A tryptophan, set in a loop just after two glycines, marks this site on the Mind bomb SH3 repeat domain-containing protein from octopus. Nearby strands carry two tyrosines, and an 84-residue helical minibinder lies against them. All structures and outcomes here are a model's predictions, plausible but untested by experiment.

Target sequence: MGLIVSRRKFKEDELVKVNVDVDMLKMMQKGHGGWDPRMEDLIGQVGSVHGIYPSGDVVVEYREIRAYLTFNPDALTKVNQ

Starting binder: MSEAVEELVENLRQLHEEGLEEEFRENVASEAANFAEEVGIDPDAAQNILKTAFMQVKKGGSDEEIAERVQEAVEIQQEYLAEQ

Folding the sequences together gives this model.
């Protein structure tokens, strides 16, 4: 787990969702993994944390579309268990 | 599957097997810029693609599965750039 350093807000396998609108997300992604056009349709969708970079940026797995997408951690909210 | 994507994944596997994670971190920005130019995508997107692929390599994903996901990401980014 060399991608987990400090200031951990999330942990691996935790369920999360993007909780900002598309315009806000595009802005927040600058310097935090950049924009992927699939992200718009993923807003509000549940994914699982695949890993966390030392910067705190979070890689989220969406198994239904077989995708890994990196988000600014401030755009993510934990999903209740 | 493009030759560039296959070569990328092979190179990332080699870096991992040789224990050269720090070298990856030091060079990922420049390597991402080269990859972005080669396949015609945004450099920031390329950096995300490289970092994510390396994480998948480290977690034990197969090279074939990783390459398929990289290829899909590249195609999406190519289309996105062309629409701008």
């Amino acid at each position: 787990m060399g991608l987990i350093v400090s200031r951990r807000k999330f942990k691996e396998d935790e369920l999360v969702k993007v909780n900002v609108d598309v315009d806000m997300l595009k802005m927040m992604q600058k310097g935090h993994g950049g924009w992927d056009p699939r992200m718009e349709d993923l807003i509000g969708q549940v994914g699982s944390v695949h890993g966390i970079y030392p910067s705190g940026d979070v890689v989220v797995e969406y198994r239904e579309i077989r995708a890994y997408l990196t988000f600014n951690p401030d755009a993510l909210t934990k999903v209740n268990q | 599957m493009s030759e560039a994507v296959e070569e990328l994944v092979e190179n990332l596997r080699q870096l991992h097997e040789e224990g050269l994670e720090e070298e990856f971190r030091e060079n990922v920005a420049s390597e991402a810029a080269n990859f972005a130019e080669e396949v015609g995508i945004d450099p920031d997107a390329a950096q995300n693609i490289l970092k994510t692929a390396f994480m998948q390599v480290k977690k034990g994903g197969s090279d074939e599965e990783i390459a398929e996901r990289v290829q899909e990401a590249v195609e999406i980014q190519q289309e996105y750039l062309a629409e701008q």

Each trial mutates the binder and is compared with the baseline, the best design so far.

## Trial 1: D44N

The binder's D44, in helix 3, only grazes target G33. Does D44N retain, exceed or fall short of the baseline's binding?

It is predicted to retain it, and the baseline stands. N44 finds no lasting contact, so the charge here seems to matter little in this design.

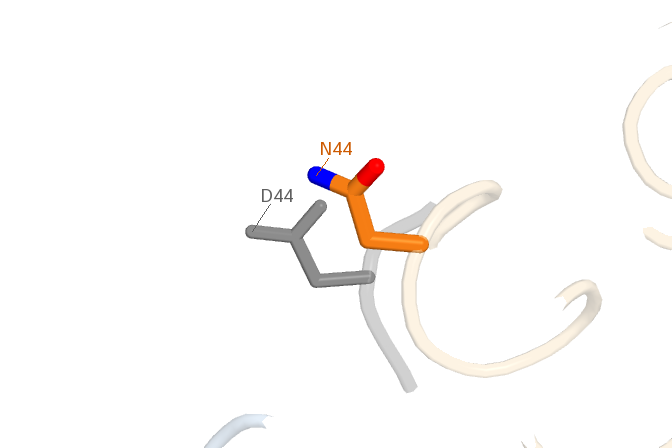
D44N, with no target residue close enough to draw; close-ups show old side chains in gray, new ones in orange and target residues in blue. Only one of the repeated predictions is pictured each time, with dashes for its possible hydrogen bonds; the text follows the consensus of the predictions, so the two can differ.

## Trial 2: Q56Y

Q56, in helix 3, rests against target Y68. Would you expect Q56Y to loosen the binder's hold?

Yes, the predicted hold loosens. The model cannot place the variant reliably, perhaps because a rigid ring fits poorly where flexible glutamine lay.

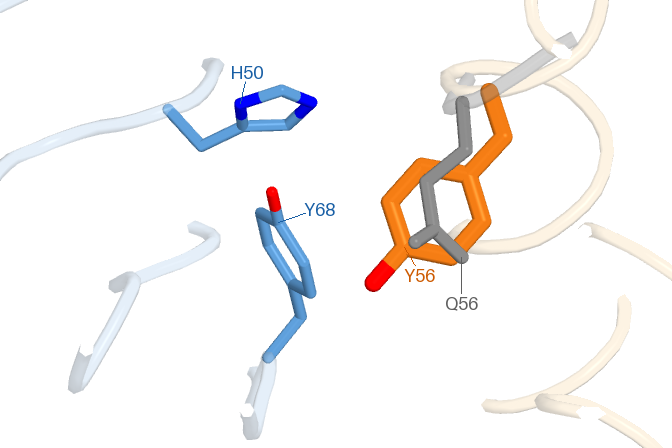
Q56Y with target H50 and Y68.

## Trial 3: D44W and E68K

D44 brushes target G33, while E68, in helix 4, forms a salt bridge with target R66. Would a variant with D44W and E68K outcompete the baseline?

No, it is expected to lose, and its placement is uncertain. Tryptophan might crowd the loop or lysine repel R66, but the two effects cannot be separated.

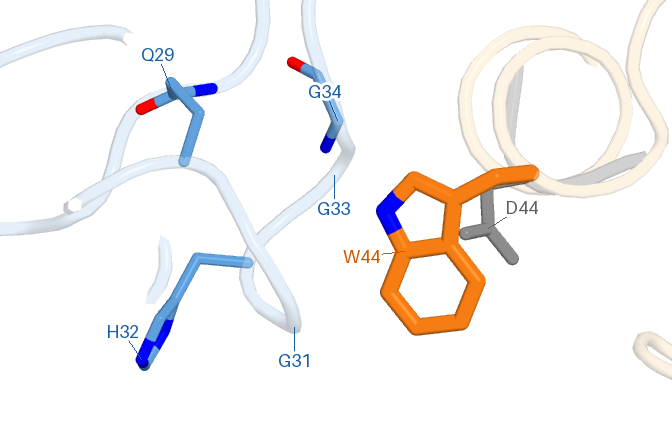
D44W with target Q29 and G31 through G34.

## Trial 4: A73L

A73, in helix 4, lies just within reach of target R38. Is A73L a gain or a loss for binding?

Seemingly a loss, as modelled. No dependable binding arrangement emerges, and there may be too little room for leucine.

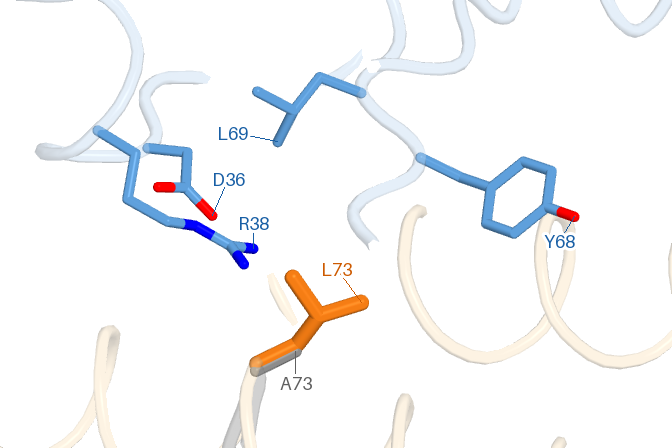
A73L, overlaid on the earlier pose, with target D36, R38, Y68 and L69.

## Trial 5: E68Y

The binder's E68 pairs with target R66. What happens to binding with E68Y?

It likely stays put, and the baseline is kept. The new tyrosine has no steady partner, which suggests that this salt bridge is dispensable.

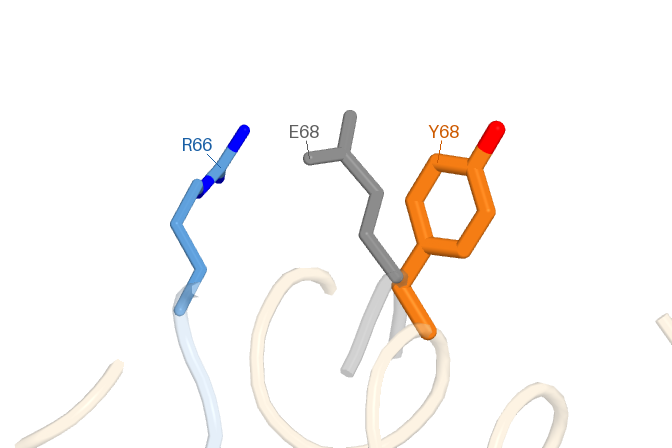
E68Y with target R66.

## Trial 6: N48Y

N48, in helix 3, sits against target G33 and hydrogen-bonds to T70. Does N48Y match, exceed or fall short of the baseline?

Its predicted binding falls short, with no trustworthy pose. A small polar amide probably suits the space between loop and strand better than a ring.

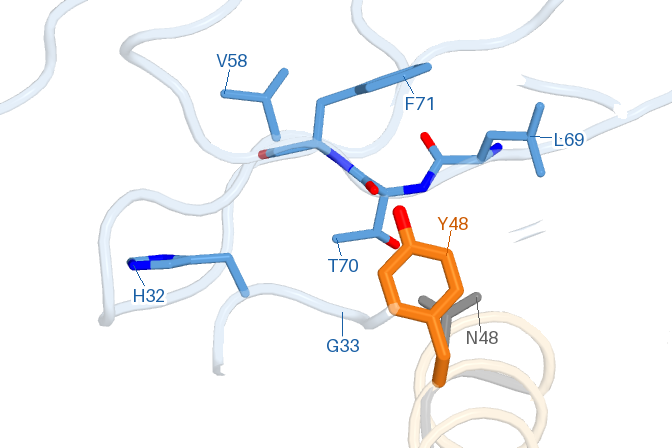
N48Y, overlaid on the earlier pose, with target H32, G33, L69 and T70.

## Trial 7: M55K

M55, in helix 3, nestles against target H50, G51, Y53 and V59. Should M55K loosen the binder's hold?

Yes, it loosens in the prediction, and the binder has no settled position. Lysine would likely bury a charge against a largely nonpolar patch.

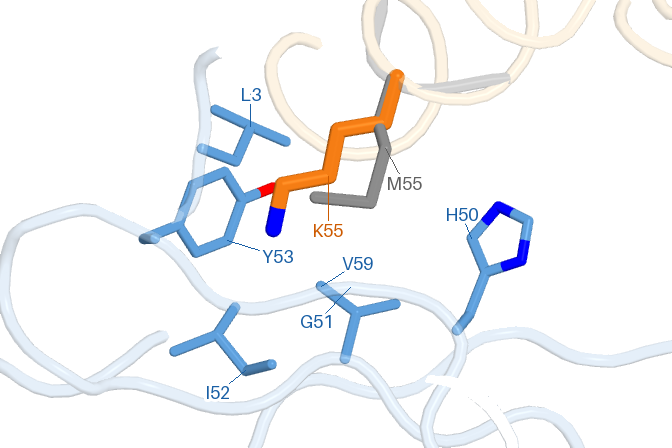
M55K, overlaid on the earlier pose, with target H50 through Y53 and V59.

## Trial 8: K51Y

K51, in helix 3, leans on target Y53 and shares a backbone hydrogen bond with it. Would K51Y outcompete the baseline?

Plausibly not; the model has them evenly matched, so K51 stays. Tyrosine keeps both contacts and apparently does the same job. Small additions, such as binder T52 reaching target V59, bring no net benefit.

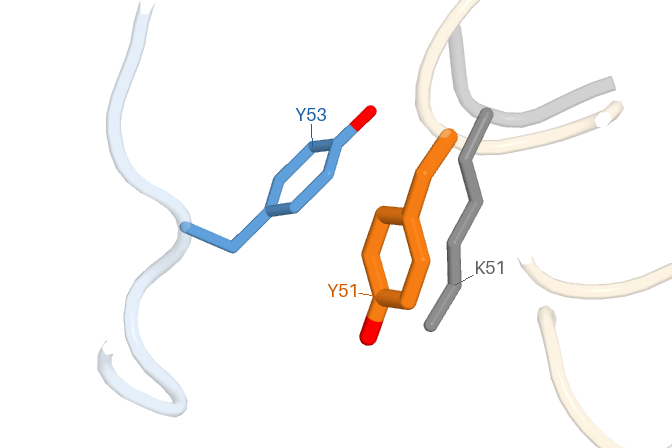
K51Y with target Y53.

## Trial 9: Q47E and K51M

In helix 3, Q47 has no regular partner and K51 lies on target Y53. Are Q47E and K51M together a gain or a loss?

A predicted gain, and both enter the baseline. M51 keeps the Y53 contacts and reaches target D57, while E47 makes no steady contact. Binder N48 adds hydrogen bonds to the backbone of target G33 and T70, though binder T52 loses one to Y53. Helix 3 may sit more snugly, but this trial cannot divide the credit.

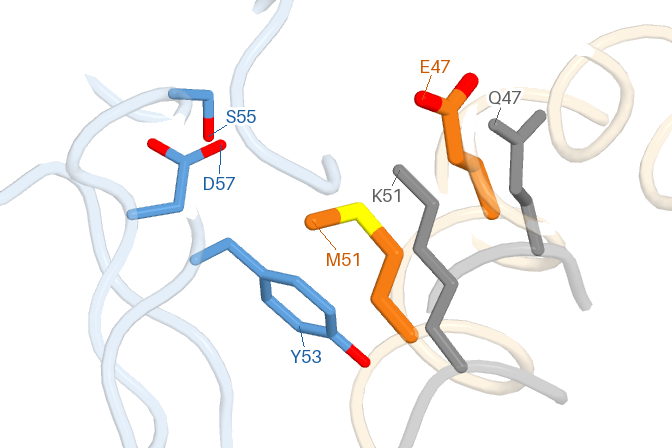
K51M and Q47E with target Y53, S55 and D57.

## Trial 10: E17D

E17, in helix 1, has no lasting contact with the target. What happens to binding with E17D?

It likely stays level, and E17 remains. Aspartate keeps the charge and also stays clear of the target, so little has changed.

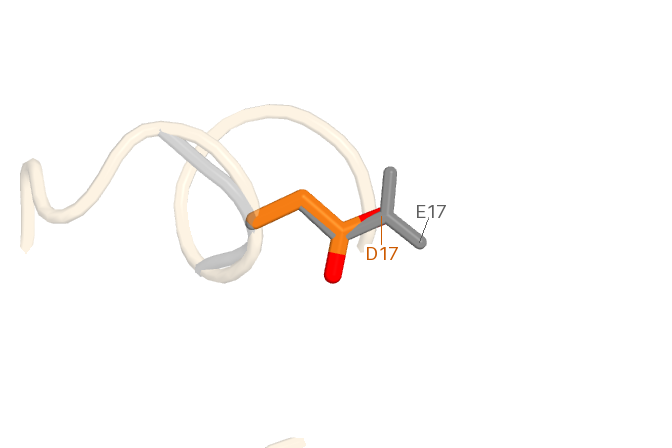
E17D, with the old binder overlaid on the new pose and no target residue close enough to draw.

## Trial 11: I76L

I76, in helix 4, presses on target P37 and R38. Does I76L retain, exceed or fall short of the baseline's binding?

It exceeds it in the model and is carried forward. L76 touches only R38, and binder Y80 leaves target W35. However, binder E21 now meets target Y53 and P54, and binder D44 meets W35. Moving the side chain's branch outward may let the whole binder settle differently.

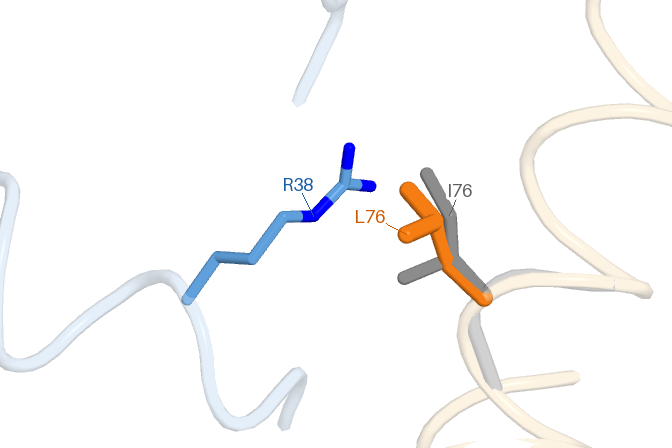
I76L with target R38, the old binder overlaid on the new pose.

## Trial 12: E72S

E72, in helix 4, forms a salt bridge with target R66. Would you expect E72S to loosen the hold?

No, the predicted hold tightens, and S72 joins the baseline. Serine has no steady partner, but binder D44 now touches target G34, and binder N48 hydrogen-bonds to that glycine's backbone. Releasing R66 perhaps allows a closer fit to the loop.

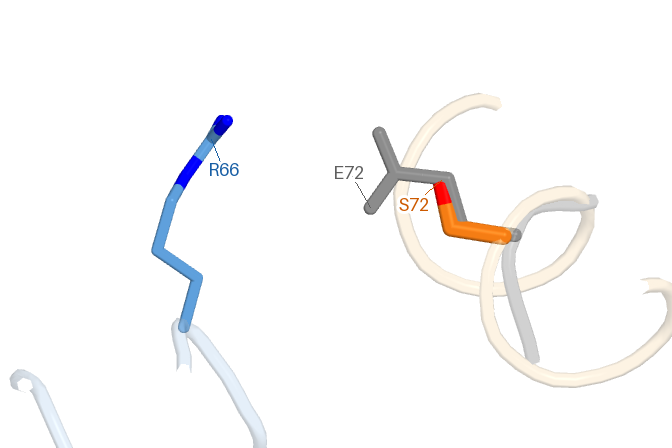
E72S with target R66.

## Trial 13: R69S

R69, in helix 4, lies against target Y68. Would R69S outcompete the baseline?

No, it is predicted to lose by a wide margin. S69 makes no lasting contact. Binder E21 leaves target Y53, binder R25 loses its salt bridge to target D57, and binder D44 leaves target G34. This suggests a shift of the whole binder, which the local change does not readily explain.

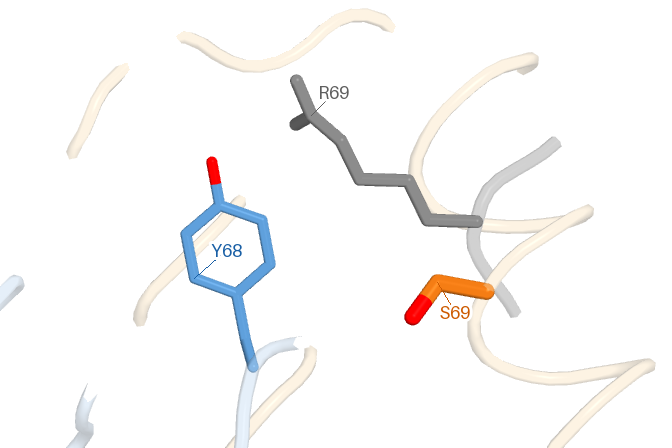
R69S with target Y68.

## Trial 14: E47Q

E47 now rests on target G33. Is returning it to glutamine, E47Q, a gain or a loss?

A large loss, by the model's estimate. Q47 has no steady contact, binder E21 and R25 come off target Y53, and R25's bridge to target D57 breaks. Glutamate therefore seems to matter in its own right in this baseline, although no direct charge partner explains why.

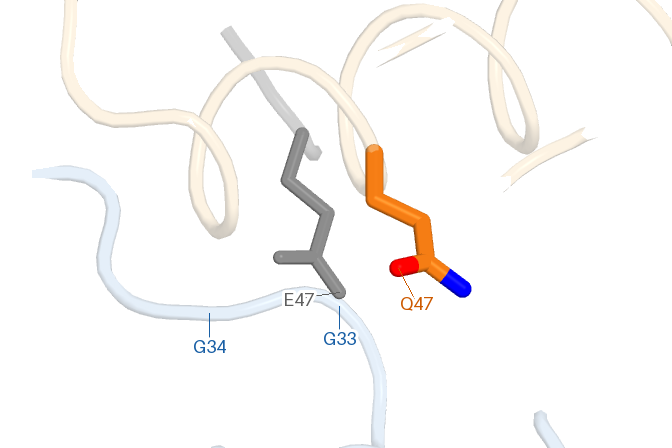
E47Q with target G33 and G34.

## Trial 15: M55F

M55 covers target G51, I52, Y53 and V59, with a backbone hydrogen bond to Y53. What happens to binding with M55F?

It likely drops sharply, and no reliable pose is found. Since lysine also fared poorly, the patch seems to need a side chain that is both nonpolar and pliable.

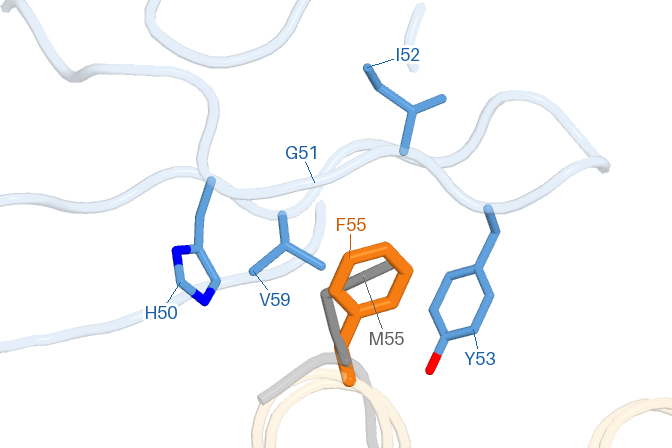
M55F with target H50 through Y53 and V59.

## Trial 16: K59H

K59, in helix 3, forms a salt bridge with target E12, lies against target H50 and hydrogen-bonds to its backbone. Does K59H match, exceed or fall short of the baseline?

It falls far short in predicted binding. H59 keeps the H50 contacts, but the E12 bridge gives way to a hydrogen bond and packing, and binder M55 loses its hydrogen bond to target Y53. Shorter and mostly neutral, histidine probably cannot replace lysine's reach and charge.

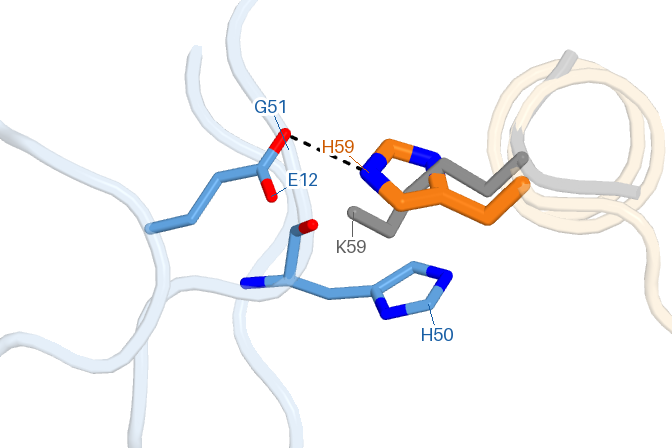
K59H with target E12, H50 and G51.

## Trial 17: Q77A

Q77, in helix 4, hydrogen-bonds to target D36. Should Q77A loosen the hold?

No, the modelled hold tightens, and the mutation is kept. A77 has no steady contact, but binder N48 now packs against D36. The smaller side chain may let that loop draw closer to helix 3.

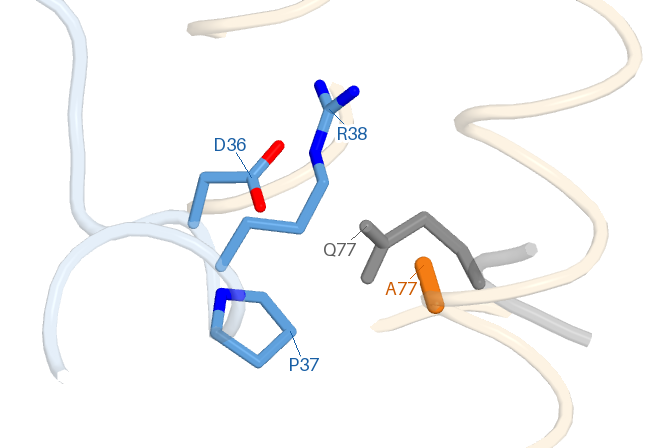
Q77A with target D36, P37 and R38.

## Trial 18: F24Y

F24, in helix 2, skims target Y53. Would F24Y outcompete the baseline?

No, it is expected to lose. Y24 finds no steady partner, binder E21 and R25 leave Y53, and R25 loses a hydrogen bond to target S55. The added hydroxyl may nudge helix 2 out of place.

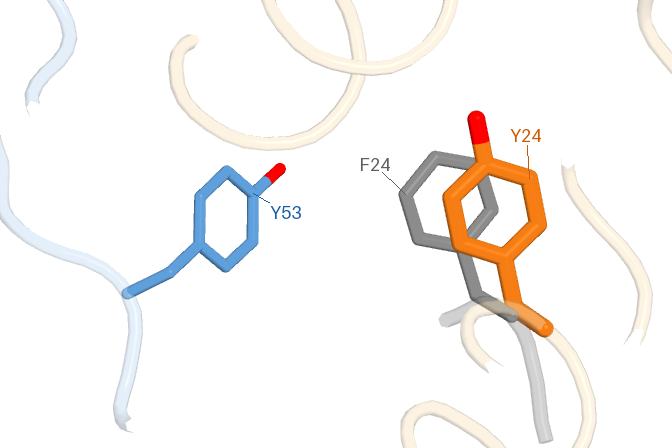
F24Y with target Y53.

## Trial 19: R69S

R69 still lies against target Y68, in a baseline that now includes Q77A. Is R69S a gain or a loss here?

A predicted gain, and it is adopted. S69 only grazes Y68. Binder T52 gains a backbone hydrogen bond with target T70, while binder K59 loses its bond to the backbone of target H50. Only Q77A separates this from trial 13, so the effect may depend on that background, though the contacts do not explain the reversal.

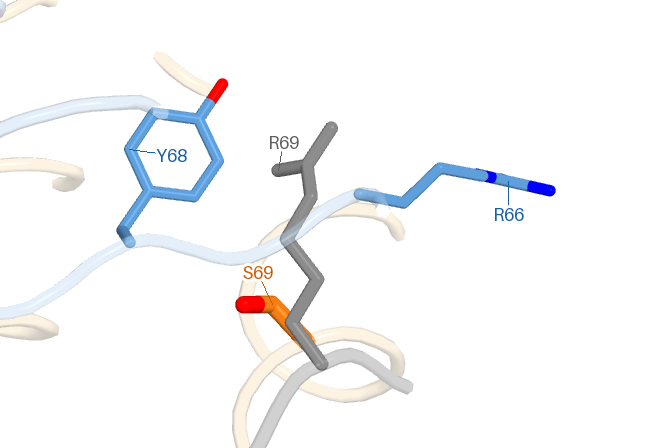
R69S with target R66 and Y68.

## What does this target want from a binder?

The best design carries Q47E, K51M, R69S, E72S, I76L and Q77A. It is predicted to bind far better than the start, and its interface is modelled with confidence.

Final binder: MSEAVEELVENLRQLHEEGLEEEFRENVASEAANFAEEVGIDPDAAENILMTAFMQVKKGGSDEEIAESVQSAVELAQEYLAEQ

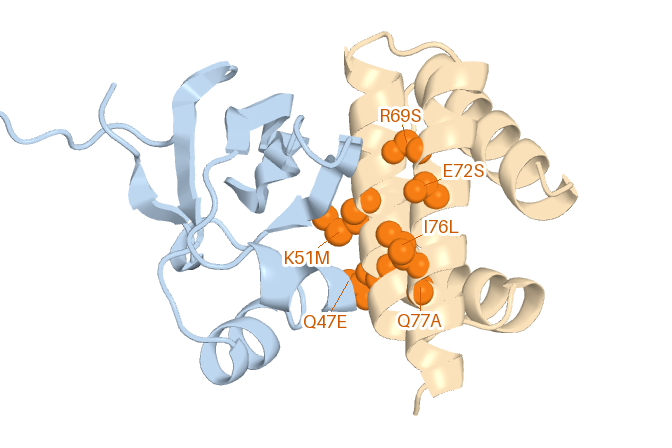
The final complex, with the target pale blue, the binder pale orange and side chains that differ from the start as orange spheres.

The predictions favor an interface carried by helix 3. Binder M51, F54 and M55 gather around target Y53, with flexible, nonpolar methionine preferred at 55. Small polar residues suit the neighboring surface: binder N48 hydrogen-bonds to the backbone of target G33, G34 and T70, and binder T52 also bonds to T70. Glutamate is favored at binder position 47 beside target G33, glutamine at 56 against target Y68, and lysine at 59 opposite target E12.

On one flank, binder E21 and R25 rest on target Y53, and R25 pairs with target D57. On the other, the model prefers leucine at 76 against target R38 and small side chains at 72, 73 and 77. Serine at 69 is favored only alongside A77.

The predictions argue against tyrosine at binder positions 24, 48 and 56, lysine or phenylalanine at 55, and histidine at 59. Salt bridges to target R66 appear unnecessary, and giving up a peripheral contact can be worthwhile when helix 3 fits more closely.